# Nanobody substitutions against an acyl carrier protein

The target is an acyl carrier protein from Pseudomonadota.

Target sequence: MLRDLILDFLRQQPELDQQKLATPGVRMKELGLDSLGLVEMLFEVEDRYGFQIEEPMRYADMTLDEVVADLEKAVSARARGPAPEPGSGMADGRLPDASA

Starting nanobody, numbered sequentially along the chain: QVQLQESGGGLVQAGDSLRLSCTTSGSTDRFRLMGWFRQAPGEEREFGASINRSGSTMYADSVKGRFTISRDNAKNTVYLQMNSLKAEDTAVYYCAARDGLPRRDGPPTRYWGQGTQVTVSS

Folding the sequences together gives this model.
Amino acid sequence: MLRDLILDFLRQQPELDQQKLATPGVRMKELGLDSLGLVEMLFEVEDRYGFQIEEPMRYADMTLDEVVADLEKAVSARARGPAPEPGSGMADGRLPDASA
Amino acid sequence: QVQLQESGGGLVQAGDSLRLSCTTSGSTDRFRLMGWFRQAPGEEREFGASINRSGSTMYADSVKGRFTISRDNAKNTVYLQMNSLKAEDTAVYYCAARDGLPRRDGPPTRYWGQGTQVTVSS
């Protein structure tokens, strides 16, 4: 689950305020997550789901719920897009249909 | 103790190219993430480019298509190739890395270099 992946990452960050993580409406940057940590989080998502994230710094101003919703939308769009074609027109270096 | 050392900065003309290097005191494949950030005078430090252990890359929109991050593990070095430089690219460029597995109660796992100045005159 994408949400669980993100939560597991955030729970492992010693610099983050774990009480704020449970609080609705707190933005990523307000949790204490810096740009380096944010990019690492987004790489974990890219590696799991095999797509390239656009405009990574926009997530700093999002809440956890907004981040999850936006990334789930991107994952769902890739899953319903053109049929996976391993080795031909392969996009972004992700595993073809890794969710299967 | 991890050390990051940037080199390759300088003064160039708009439209020129420049390659920055960041050499680490240990193997680059020990880092989960390495990247380049930059800080113009009076600005906050901003993300430029990053590369993870598997070689995947991520870029800020302002540099995407012009900058390329790469890594040479045999030389313990991460590079930033900067093409089509603009005056807006003038900044101190910092190498950064995240080390090891995250730990909830462990010491910080982040490292920064001291920076290298890039100045682009128009």

Every structure and binding outcome described here was predicted by computation, not measured.

## CDR2 and its neighboring loops

Round 1 combined S50N, N52D and T57V in CDR2 with A96P in CDR3, and gave a large predicted loss against the starting design. Binder N52 had rested on target F43 and binder A96 on target L36, while binder S50 and T57 only grazed the target. The variant could not be placed reliably. A new negative charge near an acidic surface or a backbone-restricting proline may have hurt, but neither was tested alone.

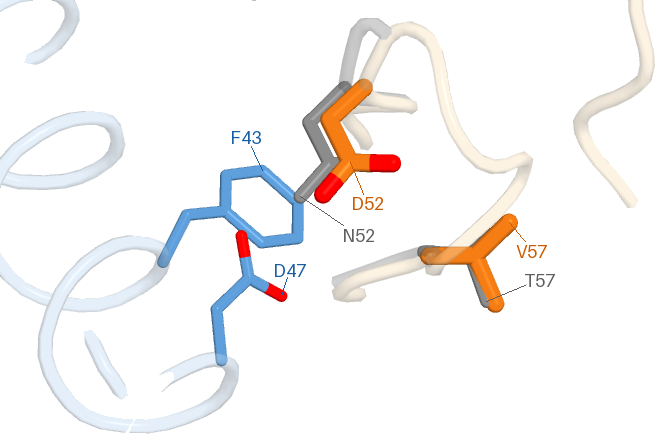
N52D and T57V near target F43 and D47, with the variant laid onto the earlier design's pose, old side chains in gray, new ones in orange and target residues in blue. Each close-up shows one of several predicted models, with close polar atoms joined by dashes; only those that persist from model to model count as bonds in the text.

Round 2 tried G100Y in CDR3, which was computed to be neutral. Neither glycine nor tyrosine held a steady contact with the target. The binder shifted, and its A96 and R98 lost their packing against target L36 and G37, respectively. The starting design remained the incumbent.

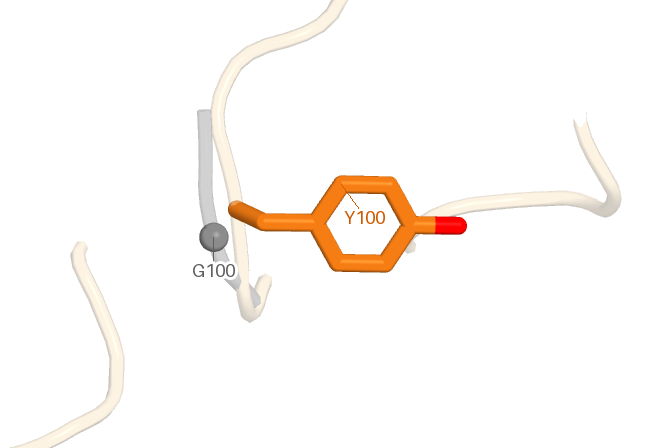
G100Y, with no target residue close enough to be drawn.

In round 3, the CDR2 substitution I51L brought no predicted change and was not kept. Both isomers merely brushed target F43, which may explain the indifference. The pose moved, costing the same packing as in round 2 and the salt bridge from binder R98 to target E15.

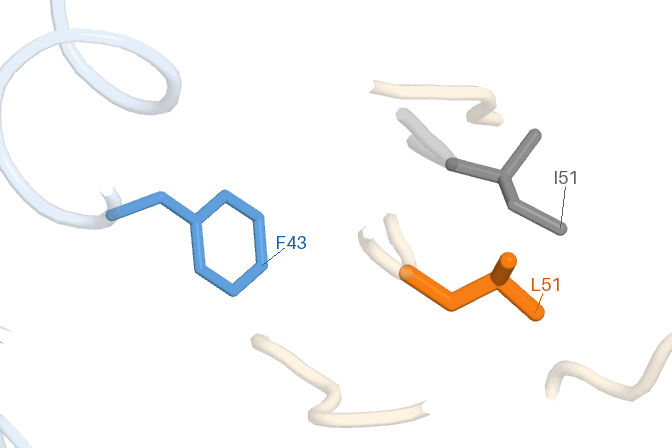
I51L beside target F43.

The calculation strongly disfavored round 4, which joined S50Y and S56K in CDR2 to R98D and R104L in CDR3. Binder R98 had hydrogen-bonded to target Q13, formed salt bridges with E15 and E40, and lain against L36 and G37. No dependable pose emerged for the variant. Reversing a charge that faces glutamates is a plausible cause, although larger side chains also replaced binder S50 and S56 beside target F43. Binder R104 had no steady contact to lose.

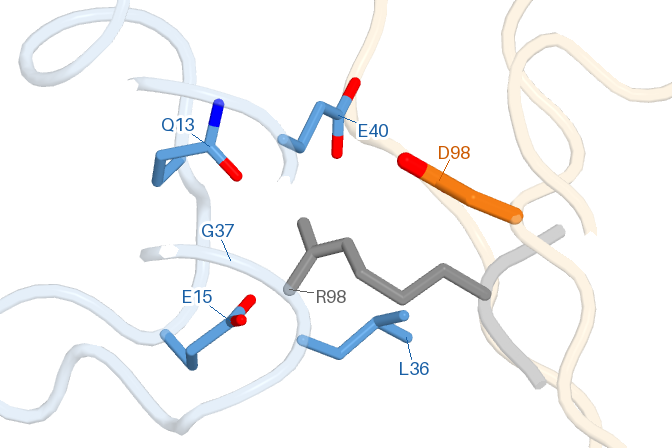
R98D among target Q13, E15, L36, G37 and E40.

Round 5 made L33Y in CDR1, S56L and M58I in CDR2, and R103I in CDR3, for a predicted loss. Binder L33 had sat against target L36, V39, E40 and F43, and binder M58 against target V39, L42, F43, E46 and P56. Binder S56 had also leaned on target F43, while binder R103 only skimmed target P14. The variant's placement was uncertain, perhaps because several side chains packed on one helix changed shape together.

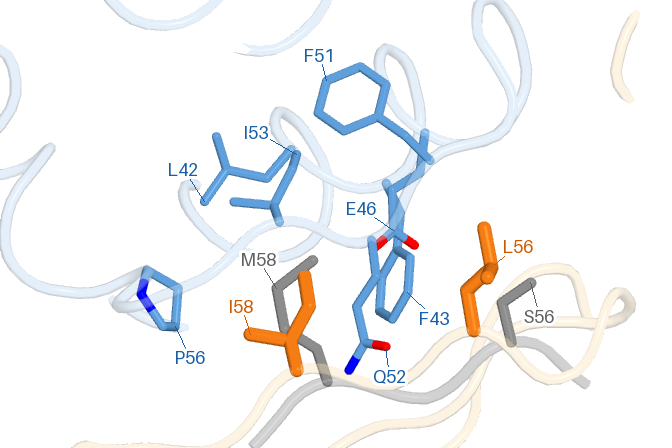
M58I and S56L near target L42, F43, E46 and P56.

## CDR3 and the target's loops

Round 6 brought together Y59D in CDR2 and D105H, G106D and R110S in CDR3. The calculation neither favored nor disfavored the set, and it was dropped. Binder R110 had packed against target D34 and L36 and formed a salt bridge with D34; serine offered D34 a hydrogen bond instead. The other substituted positions had little or no contact before or after. As the pose shifted, binder P107 settled on target P14, but binder S56, M58 and K64 lost contact with target F43, V39 and E54, respectively.

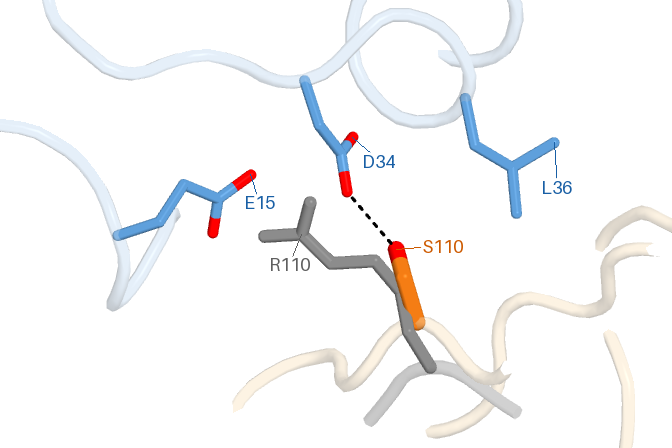
R110S near target E15, D34 and L36.

Round 7 tested R110N alone, and it was favored by the calculation. Asparagine traded the salt bridge for a hydrogen bond to target D34 while still packing on target L36. The binder moved, with its L33 leaving target L36 and its M58 leaving target V39. A compact polar side chain may fit here better than a long charged one, even opposite an aspartate. This variant became the incumbent.

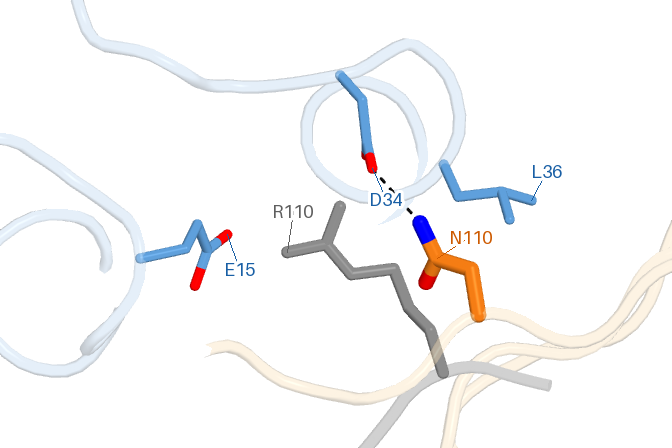
R110N near target E15, D34 and L36.

A large predicted loss followed in round 8, from M58L in CDR2 with G100L, P108V and N110Y in CDR3. Leucine 58 no longer reached target L42, and valine 108 kept the proline's contact with target E15 but not with P14. Tyrosine 110 lay against target D34 and L36 without the hydrogen bond, and position 100 still had no steady partner. These small setbacks may have added up.

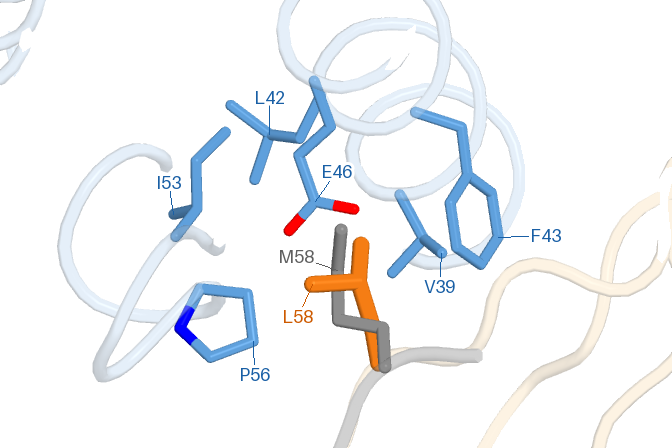
M58L near target V39, L42, F43, E46 and P56.

R98L, the sole substitution of round 9, was computed to be unfavorable. In the incumbent, this CDR3 arginine formed salt bridges with target E15, D34 and E40, hydrogen-bonded to Q13, and packed on L36, G37 and E40. Leucine retained only the packing on target E40. The site appears to need a long, positively charged hydrogen-bond donor.

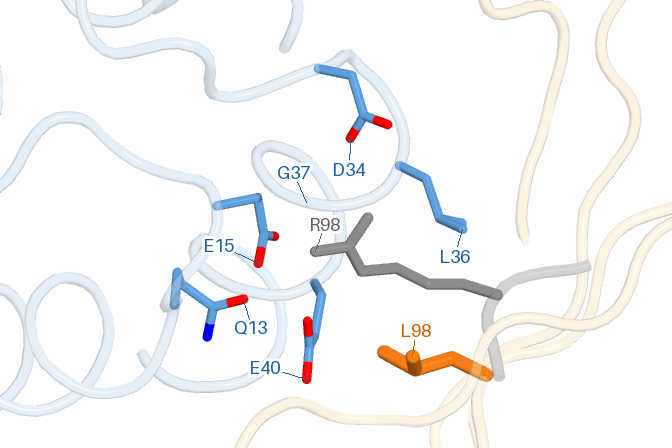
R98L among target Q13, E15, D34, L36, G37 and E40.

Round 10 introduced P108G in CDR3, and the calculation disfavored it. The proline had rested on target P14 and E15, whereas glycine made no lasting contact, though binder L33 regained target L36. Removing the ring probably sacrificed useful packing and may also have loosened the loop.

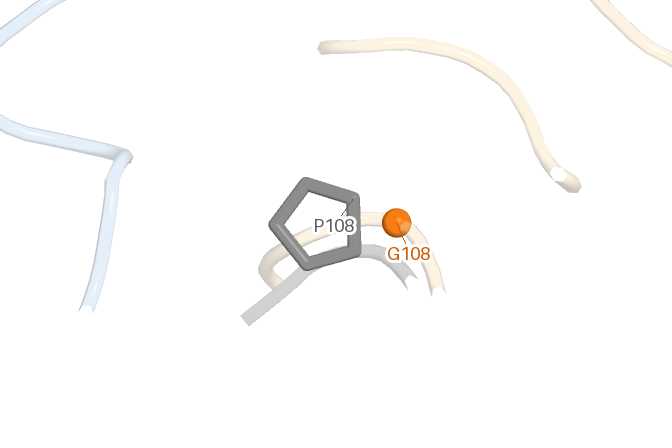
P108G, with the old binder laid onto the new pose and no target residue close enough to be drawn.

## The helix bearing target E40 and F43

Round 11 combined L33Y in CDR1 with A96F, P108D and N110Y in CDR3, and was computed to be highly unfavorable. Tyrosine 33 exchanged the leucine's packing on target V39 and E40 for packing on F43 and a hydrogen bond to the backbone of E44. Phenylalanine 96 stayed on target L36, aspartate 108 lost the proline's contacts, and tyrosine 110 hydrogen-bonded to target E40 instead of D34.

In the shifted pose, binder R32 switched its salt bridge from target E40 to D47, binder S56 left target F43 for E46, and binder R98 let go of target Q13. The bulky rings may have displaced the binder, and the new contacts evidently did not compensate. The R110N design stayed the incumbent.

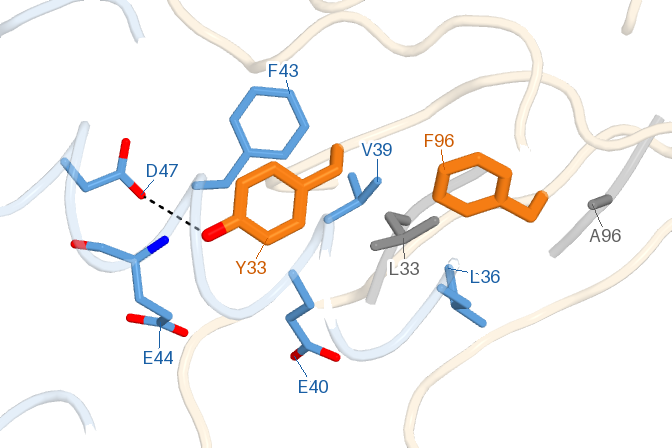
L33Y and A96F along target L36, V39, E40, F43 and E44.

In round 12, M58W in CDR2 produced a large predicted loss. Methionine had fitted against target L42, F43, E46 and P56, but tryptophan yielded no trustworthy pose. Since leucine and isoleucine had also appeared in losing combinations, this site may prefer a flexible, unbranched chain.

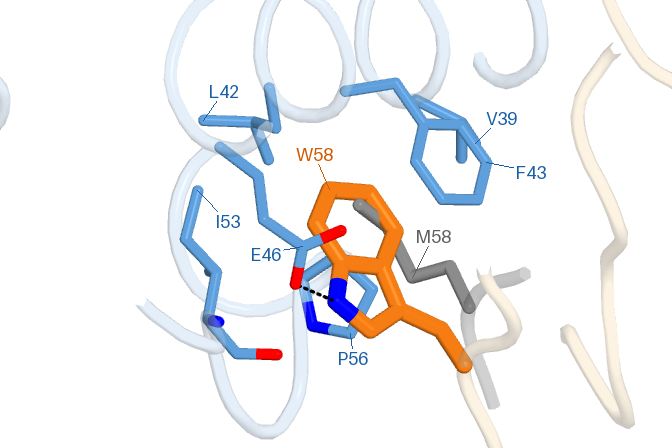
M58W near target V39, L42, F43, E46 and P56.

The calculation disfavored round 13, comprising R32M and L33I in CDR1 and P108Y and N110V in CDR3. The pose shifted, and isoleucine 33 added target L36 and F43 to the leucine's contacts. However, methionine 32 could not keep the salt bridge to target E40, tyrosine 108 made only glancing contacts around target P14, and valine 110 had no side-chain donor for target D34. Broader hydrophobic packing apparently did not offset these changes.

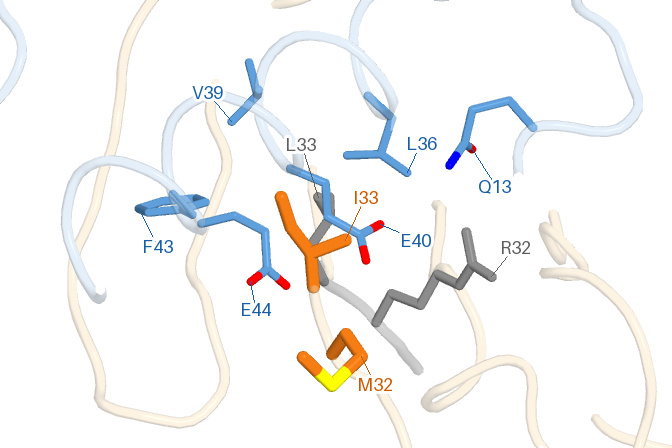
L33I and R32M near target L36, V39, E40, F43 and E44.

Round 14 returned to CDR3 with R98F, which was strongly disfavored by the calculation. No reliable pose was found. Like leucine, phenylalanine cannot pair with the target's carboxylates, and its rigid ring may be harder still to accommodate.

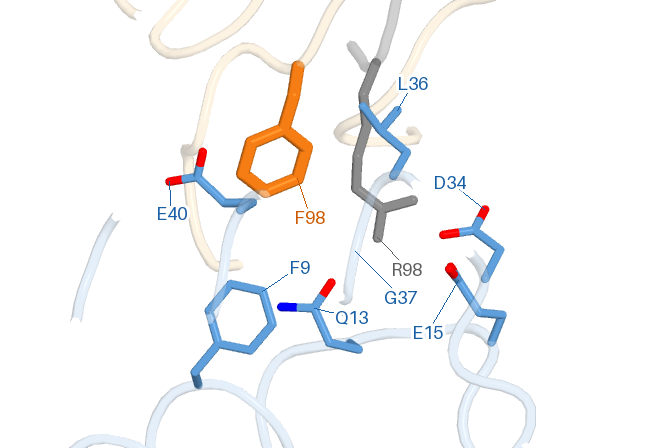
R98F among target Q13, E15, D34, L36 and E40.

## Around target E40 and D47

Round 15 joined S54R in CDR2 to G100Y, R103G and P107I in CDR3, for a predicted gain. Binder S54 had only just reached target D47, and arginine formed a salt bridge with it. Tyrosine 100, unlike the glycine, hydrogen-bonded to target Q13 and E40 and packed on E40. Glycine 103 gave up the arginine's packing on target P14, while position 107 remained marginal.

The new polar contacts offer a likely explanation, but no single substitution can take the credit. G100Y had been neutral in round 2, so its contacts seem to depend on the surrounding sequence. All four substitutions joined R110N in the new incumbent.

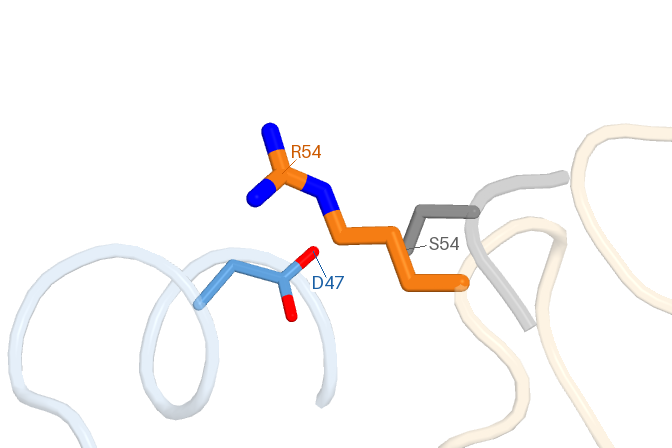
S54R beside target D47.

Round 16 tried R32K in CDR1, with essentially no predicted change. Lysine packed against target E40 without the arginine's salt bridge, suggesting that this particular bridge is dispensable. The incumbent kept its arginine.

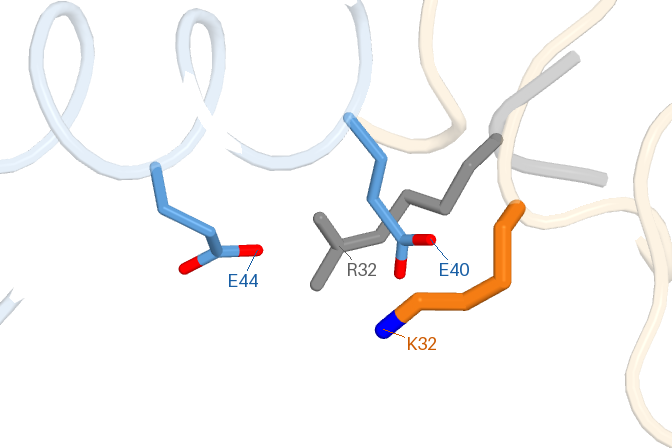
R32K near target E40 and E44.

Round 17 made R32G in CDR1, R54I and Y59F in CDR2, and A97Y in CDR3, and was computed to be unfavorable. The salt bridges from binder positions 32 and 54 to target E40 and D47 disappeared, as did the hydrogen bond from binder Y100 to target E40. Positions 59 and 97 stayed at the fringe of the interface. Weaker pairing with the acidic surface is a reasonable, though unisolated, explanation.

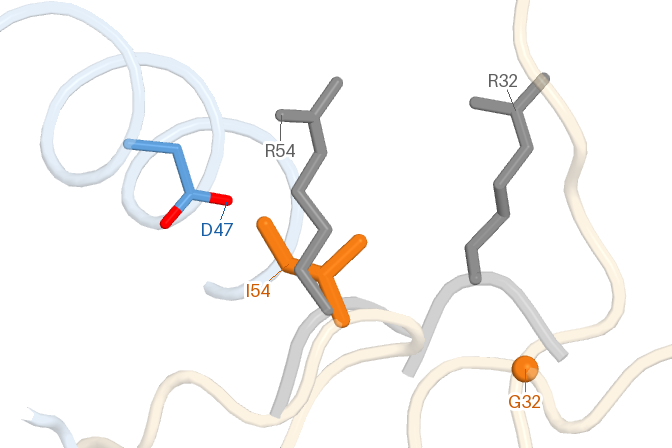
R54I and R32G with target D47, the old binder laid onto the new pose.

## What the target wants from a binder

The best design came from round 15 and carried S54R, G100Y, R103G, P107I and R110N. The calculation strongly favored it over the start, with moderate confidence in its predicted interface.

Final sequence: QVQLQESGGGLVQAGDSLRLSCTTSGSTDRFRLMGWFRQAPGEEREFGASINRRGSTMYADSVKGRFTISRDNAKNTVYLQMNSLKAEDTAVYYCAARDYLPGRDGIPTNYWGQGTQVTVSS

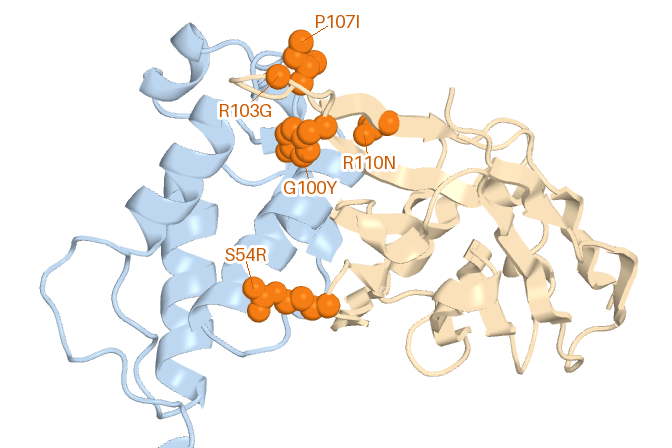
The whole final complex, with the target in pale blue, the binder in pale orange and side chains that differ from the start as orange spheres.

The predictions favor hydrophobic packing on the target's L36, V39 and F43, supplied by binder L33, M58 and A96 and by framework F37, F47 and W112. Small polar residues at binder positions 50, 52 and 56 also lie against target F43.

Single substitutions give the clearest guidance. They favor arginine at 98 facing target D34 and E40, flexible methionine at 58, proline at 108 against target P14, and asparagine at 110 hydrogen-bonding to target D34. Binder R54 opposite target D47 and binder Y100 between target Q13 and E40 were favored only as part of a group. Position 32 accepted either arginine or lysine.

The predictions argue against hydrophobic residues at 98, tryptophan at 58 and glycine at 108. Less directly, they also discourage a negative charge at 98 and bulky rings at 33, 96 and 110.